The site on this target, an EthD family reductase from Chloroflexota, mixes greasy and charged chemistry. Nonpolar W21, P22 and L25 share a helical stretch with Q18, E19, H26 and E29, while E37, S38 and H39 lie on a strand and R41 on a loop. A binder has to cover the nonpolar surface without leaving the polar groups stranded.

The target sequence: MYKLVIIVPRQSVIHSLQEHWPKFLHLAERMPGLVRESHTRPHTYLYGMQRLELIQEFYFPDLPALEAALLSDVGQAAGSMLQEITGGRVTVLIAEHMEASLPIEATDAA

The starting design, a 67-residue minibinder: MSKYTVEELLKMARSFFKEVKKKGKPGLADKYEAEKLRDYARAHIASGNKNPELKEVVKLAEEVINQ

All structures and binding effects here are computed predictions, not measurements. Each round makes replacements in the baseline, the best design so far, and is judged against it.

## Round 1: positions 3 and 29

We begin with K3→P/A29→S. The binder's K3, in a loop, forms a salt bridge with target E19. Its A29, in helix 2, rests against target L25 and H26 and makes a backbone hydrogen bond to target E29.

Introduce the pair and predicted binding improves, so this becomes the baseline. P3 only grazes target E19, but S29 keeps alanine's contacts and adds a hydrogen bond to target E29. The binder's Y4 and Y40 also gain hydrogen bonds to target E19, and its D39 to target Q18. These may outweigh the lost salt bridge, though neither replacement can be credited alone.

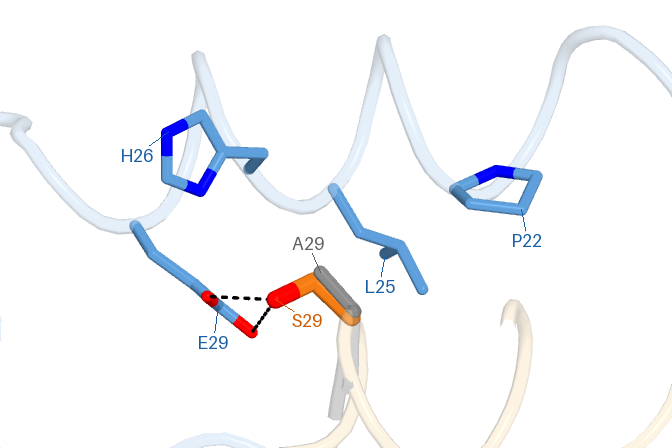
A29→S beside target P22, L25, H26 and E29, with the old side chain gray, the new one orange and target residues blue. Here and below, any dashes link polar atoms that lie close in one sampled model; the text counts only contacts that most of the models share.

## Round 2: positions 33 and 39

Next is E33→A/D39→E, both in helix 2. The binder's E33 lies against target P22, and its D39 hydrogen-bonds to target Q18.

Carrying these, the binder is predicted to be far weaker, with no reliable placement on the target. Alanine may cover P22 too thinly, or the longer glutamate may overshoot Q18.

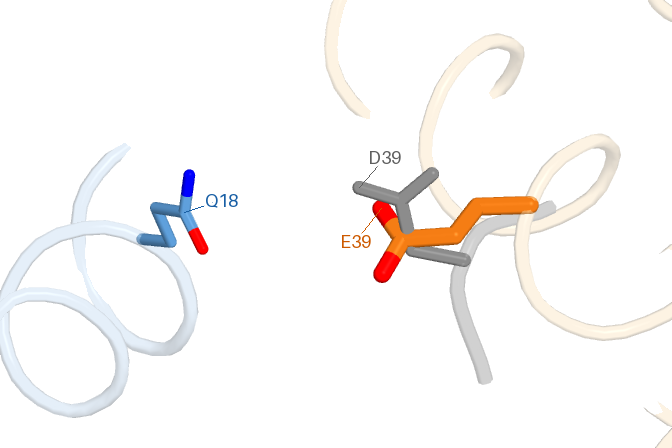
D39→E with target Q18.

## Round 3: position 28

L28→Y changes a helix 2 residue that nestles against target E37, S38 and H39, while its backbone hydrogen-bonds to target E29 and E37.

Make this replacement and modelled recognition deteriorates sharply, leaving no trustworthy pose. Tyrosine's rigid, hydroxyl-tipped ring probably fits poorly where leucine meets the strand.

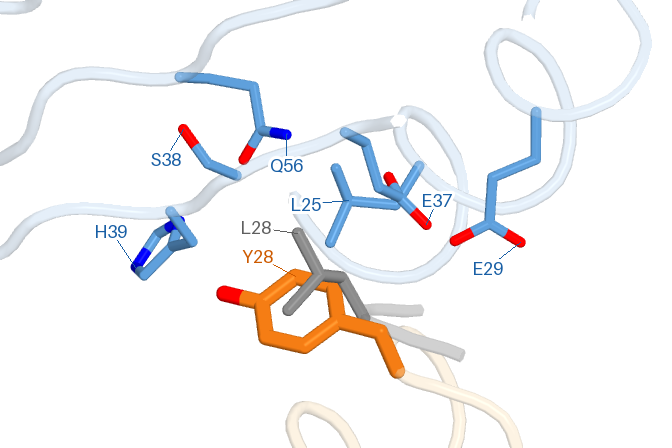
L28→Y among target L25, E29, E37, S38, H39 and Q56.

## Round 4: positions 28 and 32

L28→P/Y32→T alters that same leucine and the binder's Y32, one turn along, which spreads over target Q18, W21, P22, L25 and H39.

With both, predicted affinity falls steeply and the binding mode becomes uncertain. Proline lacks a backbone NH and could disrupt the hydrogen bonding at position 28, but this round cannot separate the two changes.

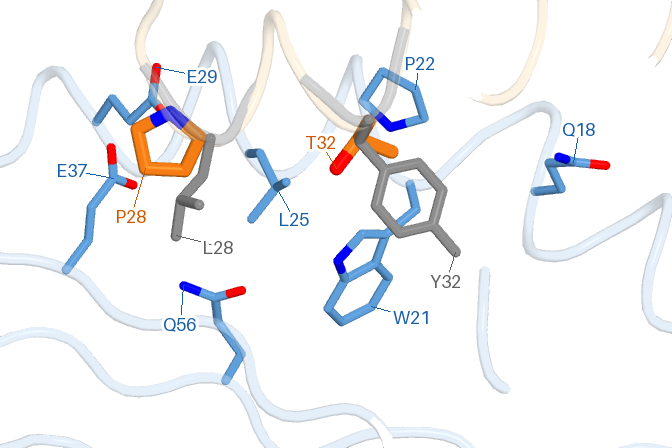
L28→P/Y32→T laid onto the baseline pose, near target W21, P22, L25, E29 and E37.

## Round 5: positions 28 and 32

L28→W/Y32→R again replaces the binder's leucine on the target strand and its tyrosine on the target helix.

Modelling suggests a large loss of affinity, with no dependable complex. Tryptophan may be too bulky, and arginine would bring charge to a largely nonpolar patch.

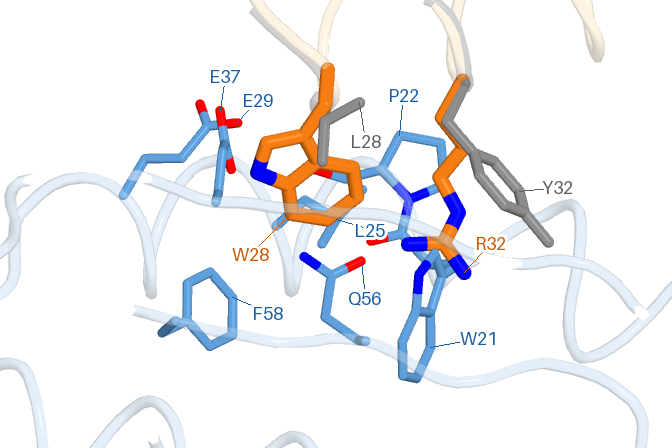
L28→W/Y32→R laid onto the baseline pose, near target W21, P22, L25, E29 and E37.

## Round 6: positions 33 and 35

E33→Q/E35→A removes two acids from the binder's helix 2. E33 touches target P22, and E35 forms a salt bridge with target R41.

Against the baseline, this variant is predicted to bind worse, and its placement is unclear. Alanine cannot pair with R41, a plausible cause, although glutamine may contribute.

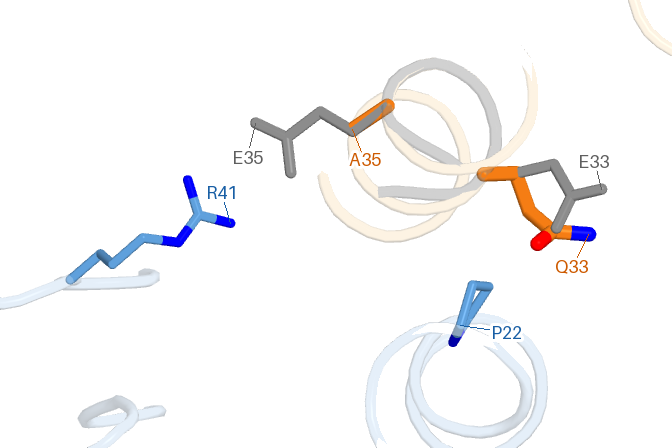
E33→Q/E35→A laid onto the baseline pose, with target P22 and R41.

## Round 7: position 32

Now Y32→T comes alone, swapping out the binder's ring that covers target Q18, W21, P22, L25 and H39.

Introduce it and you get a large gain in predicted binding, and a new baseline. T32 keeps target P22, L25 and H39 but gives up Q18 and W21. A smaller side chain may let the helix seat more comfortably, so touching more residues is not automatically better. The result also points to proline as the trouble in round 4.

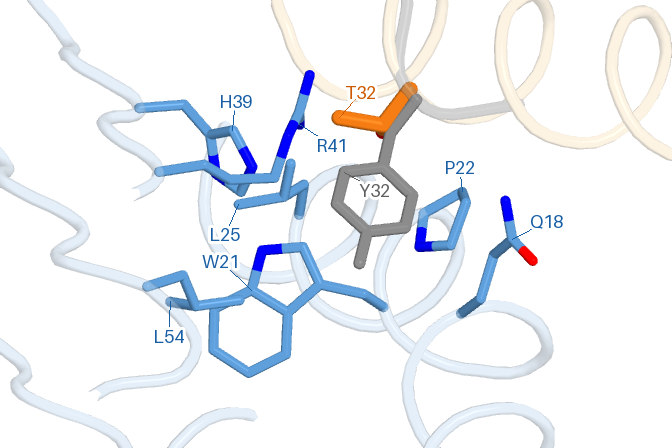
Y32→T among target Q18, W21, P22, L25 and H39.

## Round 8: positions 27 and 45

In G27→L/I45→R, the binder's loop residue G27 only brushes target E29 and E37, and I45 in helix 2 has no lasting target contact.

Carrying both, the binder is predicted to be stronger, and the pair joins the baseline. L27 now leans on target E29, probably against the hydrocarbon part of that side chain, while R45 still makes no consistent contact. Leucine is the more obvious explanation, but it is not tested alone.

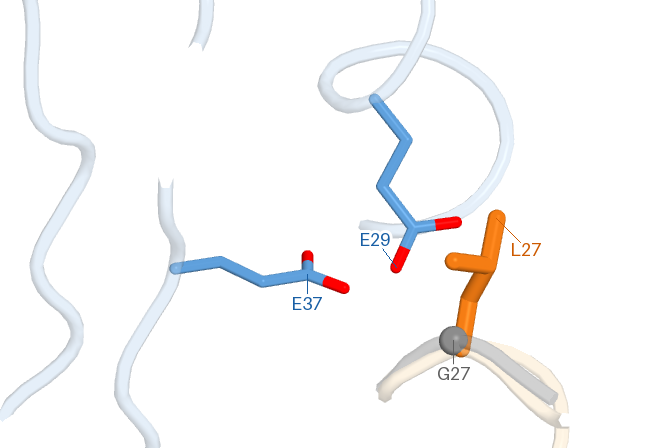
G27→L with target E29 and E37.

## Round 9: positions 28 and 32

L28→I/T32→Y puts an isomer in place of the binder's strand-contacting leucine and restores tyrosine where threonine meets target P22, L25 and H39.

Make these replacements and computed recognition worsens greatly. I28 keeps leucine's contacts and adds target L25, and Y32 reaches target W21, but the binder's K36 no longer rests on target E19. Round 7 makes tyrosine the natural suspect, leaving isoleucine's own effect unknown.

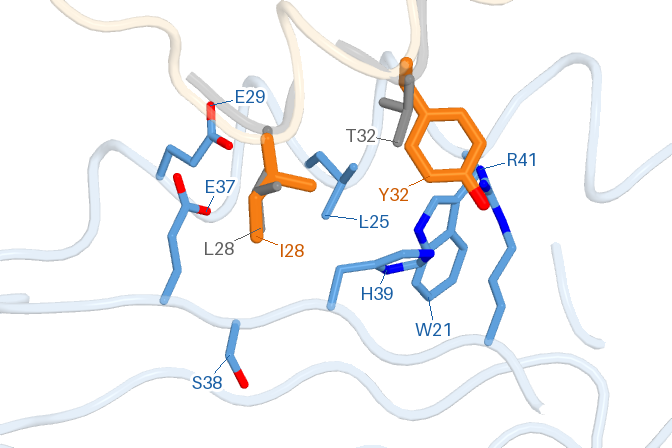
L28→I/T32→Y among target W21, L25, E29, E37, S38 and H39.

## Round 10: positions 4 and 27

Y4→I/L27→M changes two binder loop residues. Y4 both touches and hydrogen-bonds to target E19, and L27 lies on target E29.

With this pair, predicted affinity falls. M27 still contacts E29, whereas I4 has no regular partner on the target. Losing tyrosine's hydroxyl and ring is the likelier cost.

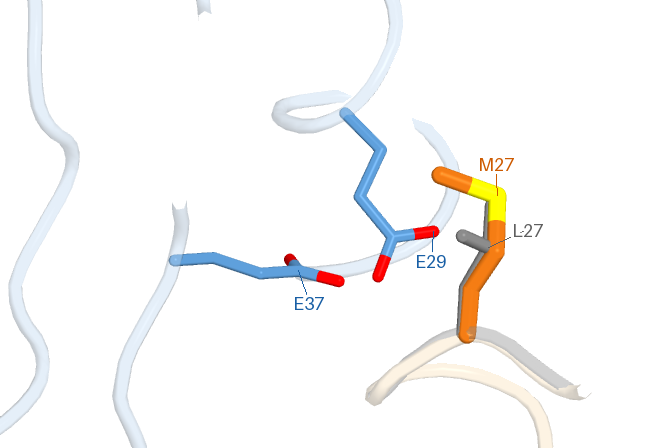
L27→M with target E29 and E37.

## Round 11: positions 36 and 40

K36→H/Y40→F sits further along helix 2. The binder's K36 lies across target Q18 and E19 and hydrogen-bonds to the E19 backbone, while its Y40 also hydrogen-bonds to E19.

Modelling suggests that the binder loses much of its affinity. H36 touches target P22 instead, and F40, lacking a hydroxyl, loses steady contact. The binder's Y4 also lets go of target E19, and its T32 of target L25, so the contacts around E19 seem to depend on one another.

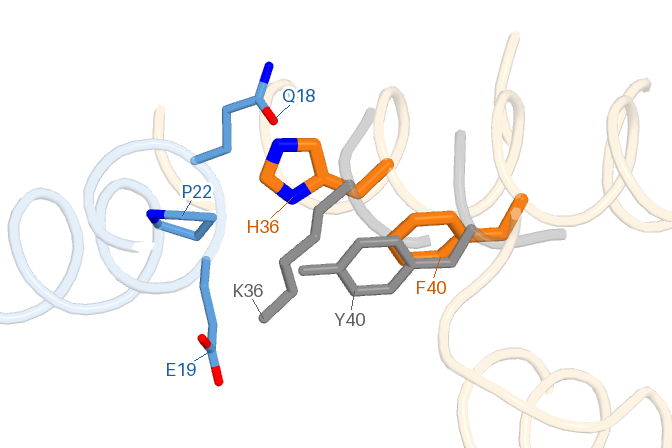
K36→H/Y40→F with target Q18, E19 and P22.

## Round 12: positions 4 and 28

Y4→F/L28→K replaces the binder's tyrosine bonded to target E19 and its leucine against target E37, S38 and H39.

The prediction comes out far worse than the baseline, without a credible pose. Phenylalanine cannot donate the hydrogen bond, and lysine may be a poor substitute for leucine's compact shape despite the acids nearby.

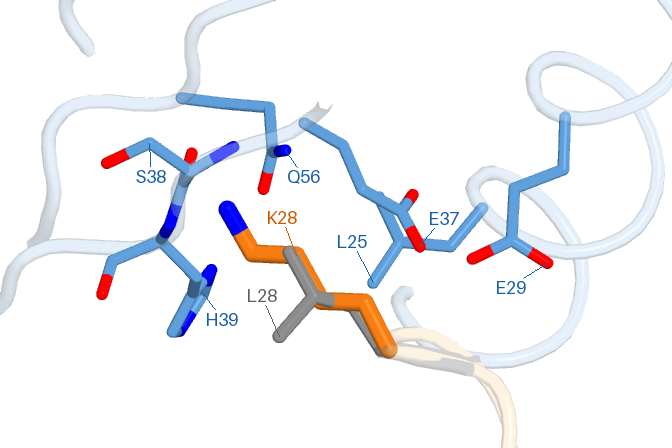
L28→K laid onto the baseline pose, near target E29, E37, S38 and H39.

## Round 13: positions 35 and 40

E35→R/Y40→L changes the binder's salt-bridge partner for target R41 and one of its hydrogen-bond donors to target E19.

Introduce these and predicted binding declines steeply. R35 hydrogen-bonds to target H39 but presses against the similarly charged R41. L40 finds no stable contact, and the binder's K36 loses its bond to the target E19 backbone. Repulsion and lost hydrogen bonds could both matter.

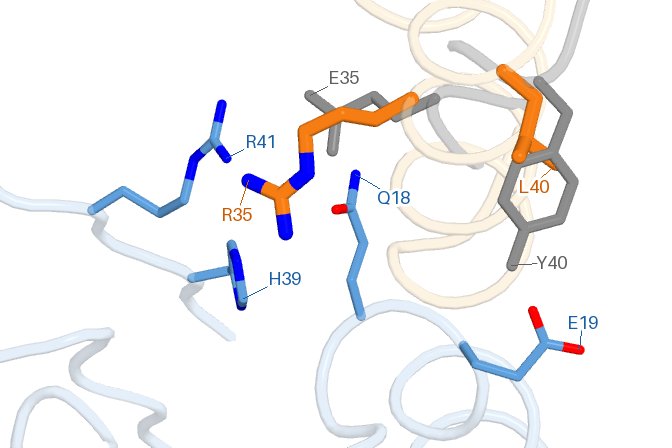
E35→R/Y40→L with target Q18, E19, H39 and R41.

## Round 14: position 27

L27→H replaces the binder's loop leucine resting on target E29.

Carrying histidine, the binder is expected to be much weaker, and no convincing pose emerges. A flat polar ring may suit this spot less than an aliphatic chain does. Still, glycine allowed docking here, so one lost contact does not explain the size of the drop.

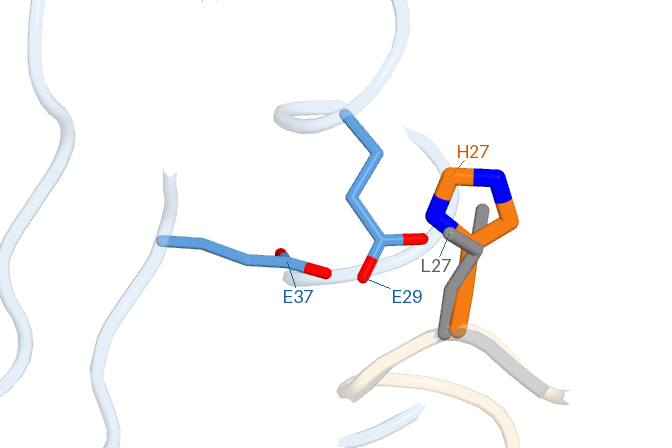
L27→H laid onto the baseline pose, with target E29 and E37.

## Round 15: positions 27 and 36

L27→T/K36→S shortens two binder side chains, the leucine on target E29 and the lysine spanning target Q18 and E19.

Make both and modelled recognition deteriorates badly, with no settled placement. Serine probably cannot match lysine's reach, and threonine offers less nonpolar surface than leucine.

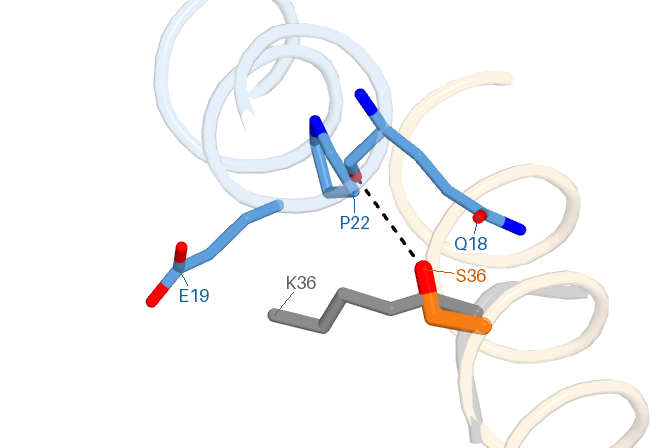
K36→S with target Q18, E19 and P22.

## Round 16: positions 32 and 39

In T32→D/D39→A, the binder's threonine sits against target P22, L25 and H39, and its aspartate hydrogen-bonds to target Q18.

With these, predicted affinity plunges and the pose is unresolved. Aspartate would place a charge against nonpolar surface, while alanine's side chain cannot bond to Q18. Either could be responsible.

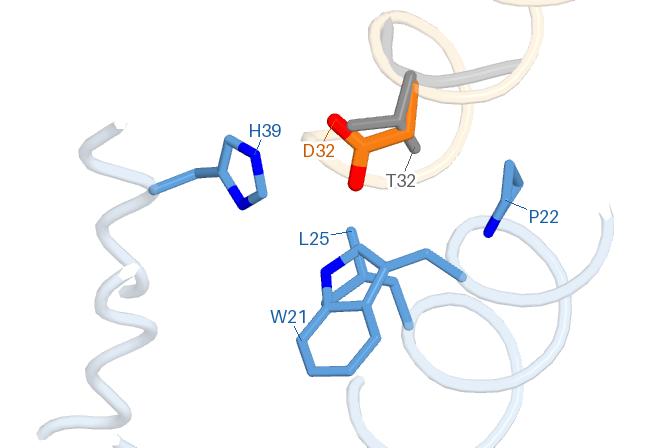
T32→D laid onto the baseline pose, among target W21, P22, L25 and H39.

## What this target wants

The best design is the round 8 baseline, carrying K3→P/G27→L/A29→S/Y32→T/I45→R. It is predicted to bind far better than the start, with a confidently modelled interface.

Its sequence: MSPYTVEELLKMARSFFKEVKKKGKPLLSDKTEAEKLRDYARAHRASGNKNPELKEVVKLAEEVINQ

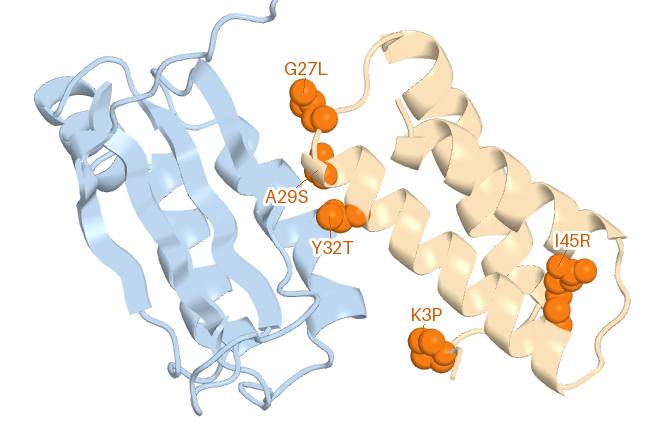
The final complex, target pale blue and binder pale orange, with side chains that differ from the start as orange spheres.

The predictions favor a binder that docks mainly through helix 2. At its core are leucine at 28 against the target's E37–H39 strand and a small, uncharged threonine at 32 against target P22, L25 and H39. Beside them, leucine at 27 and serine at 29 engage target E29, and the binder's E33 covers target P22.

Around that core, the predictions favor matched polar partners: tyrosines at 4 and 40 for target E19, a long lysine at 36 across target Q18 and E19, aspartate at 39 for target Q18, and glutamate at 35 for target R41. These preferences come from paired replacements, so each is tentative.

The clearest things to avoid, each tested alone, are tyrosine at 28 or 32 and histidine at 27. Paired rounds also argue against proline at 28, charge at 32, positive charge facing target R41, and stripping away the hydroxyls that meet target E19.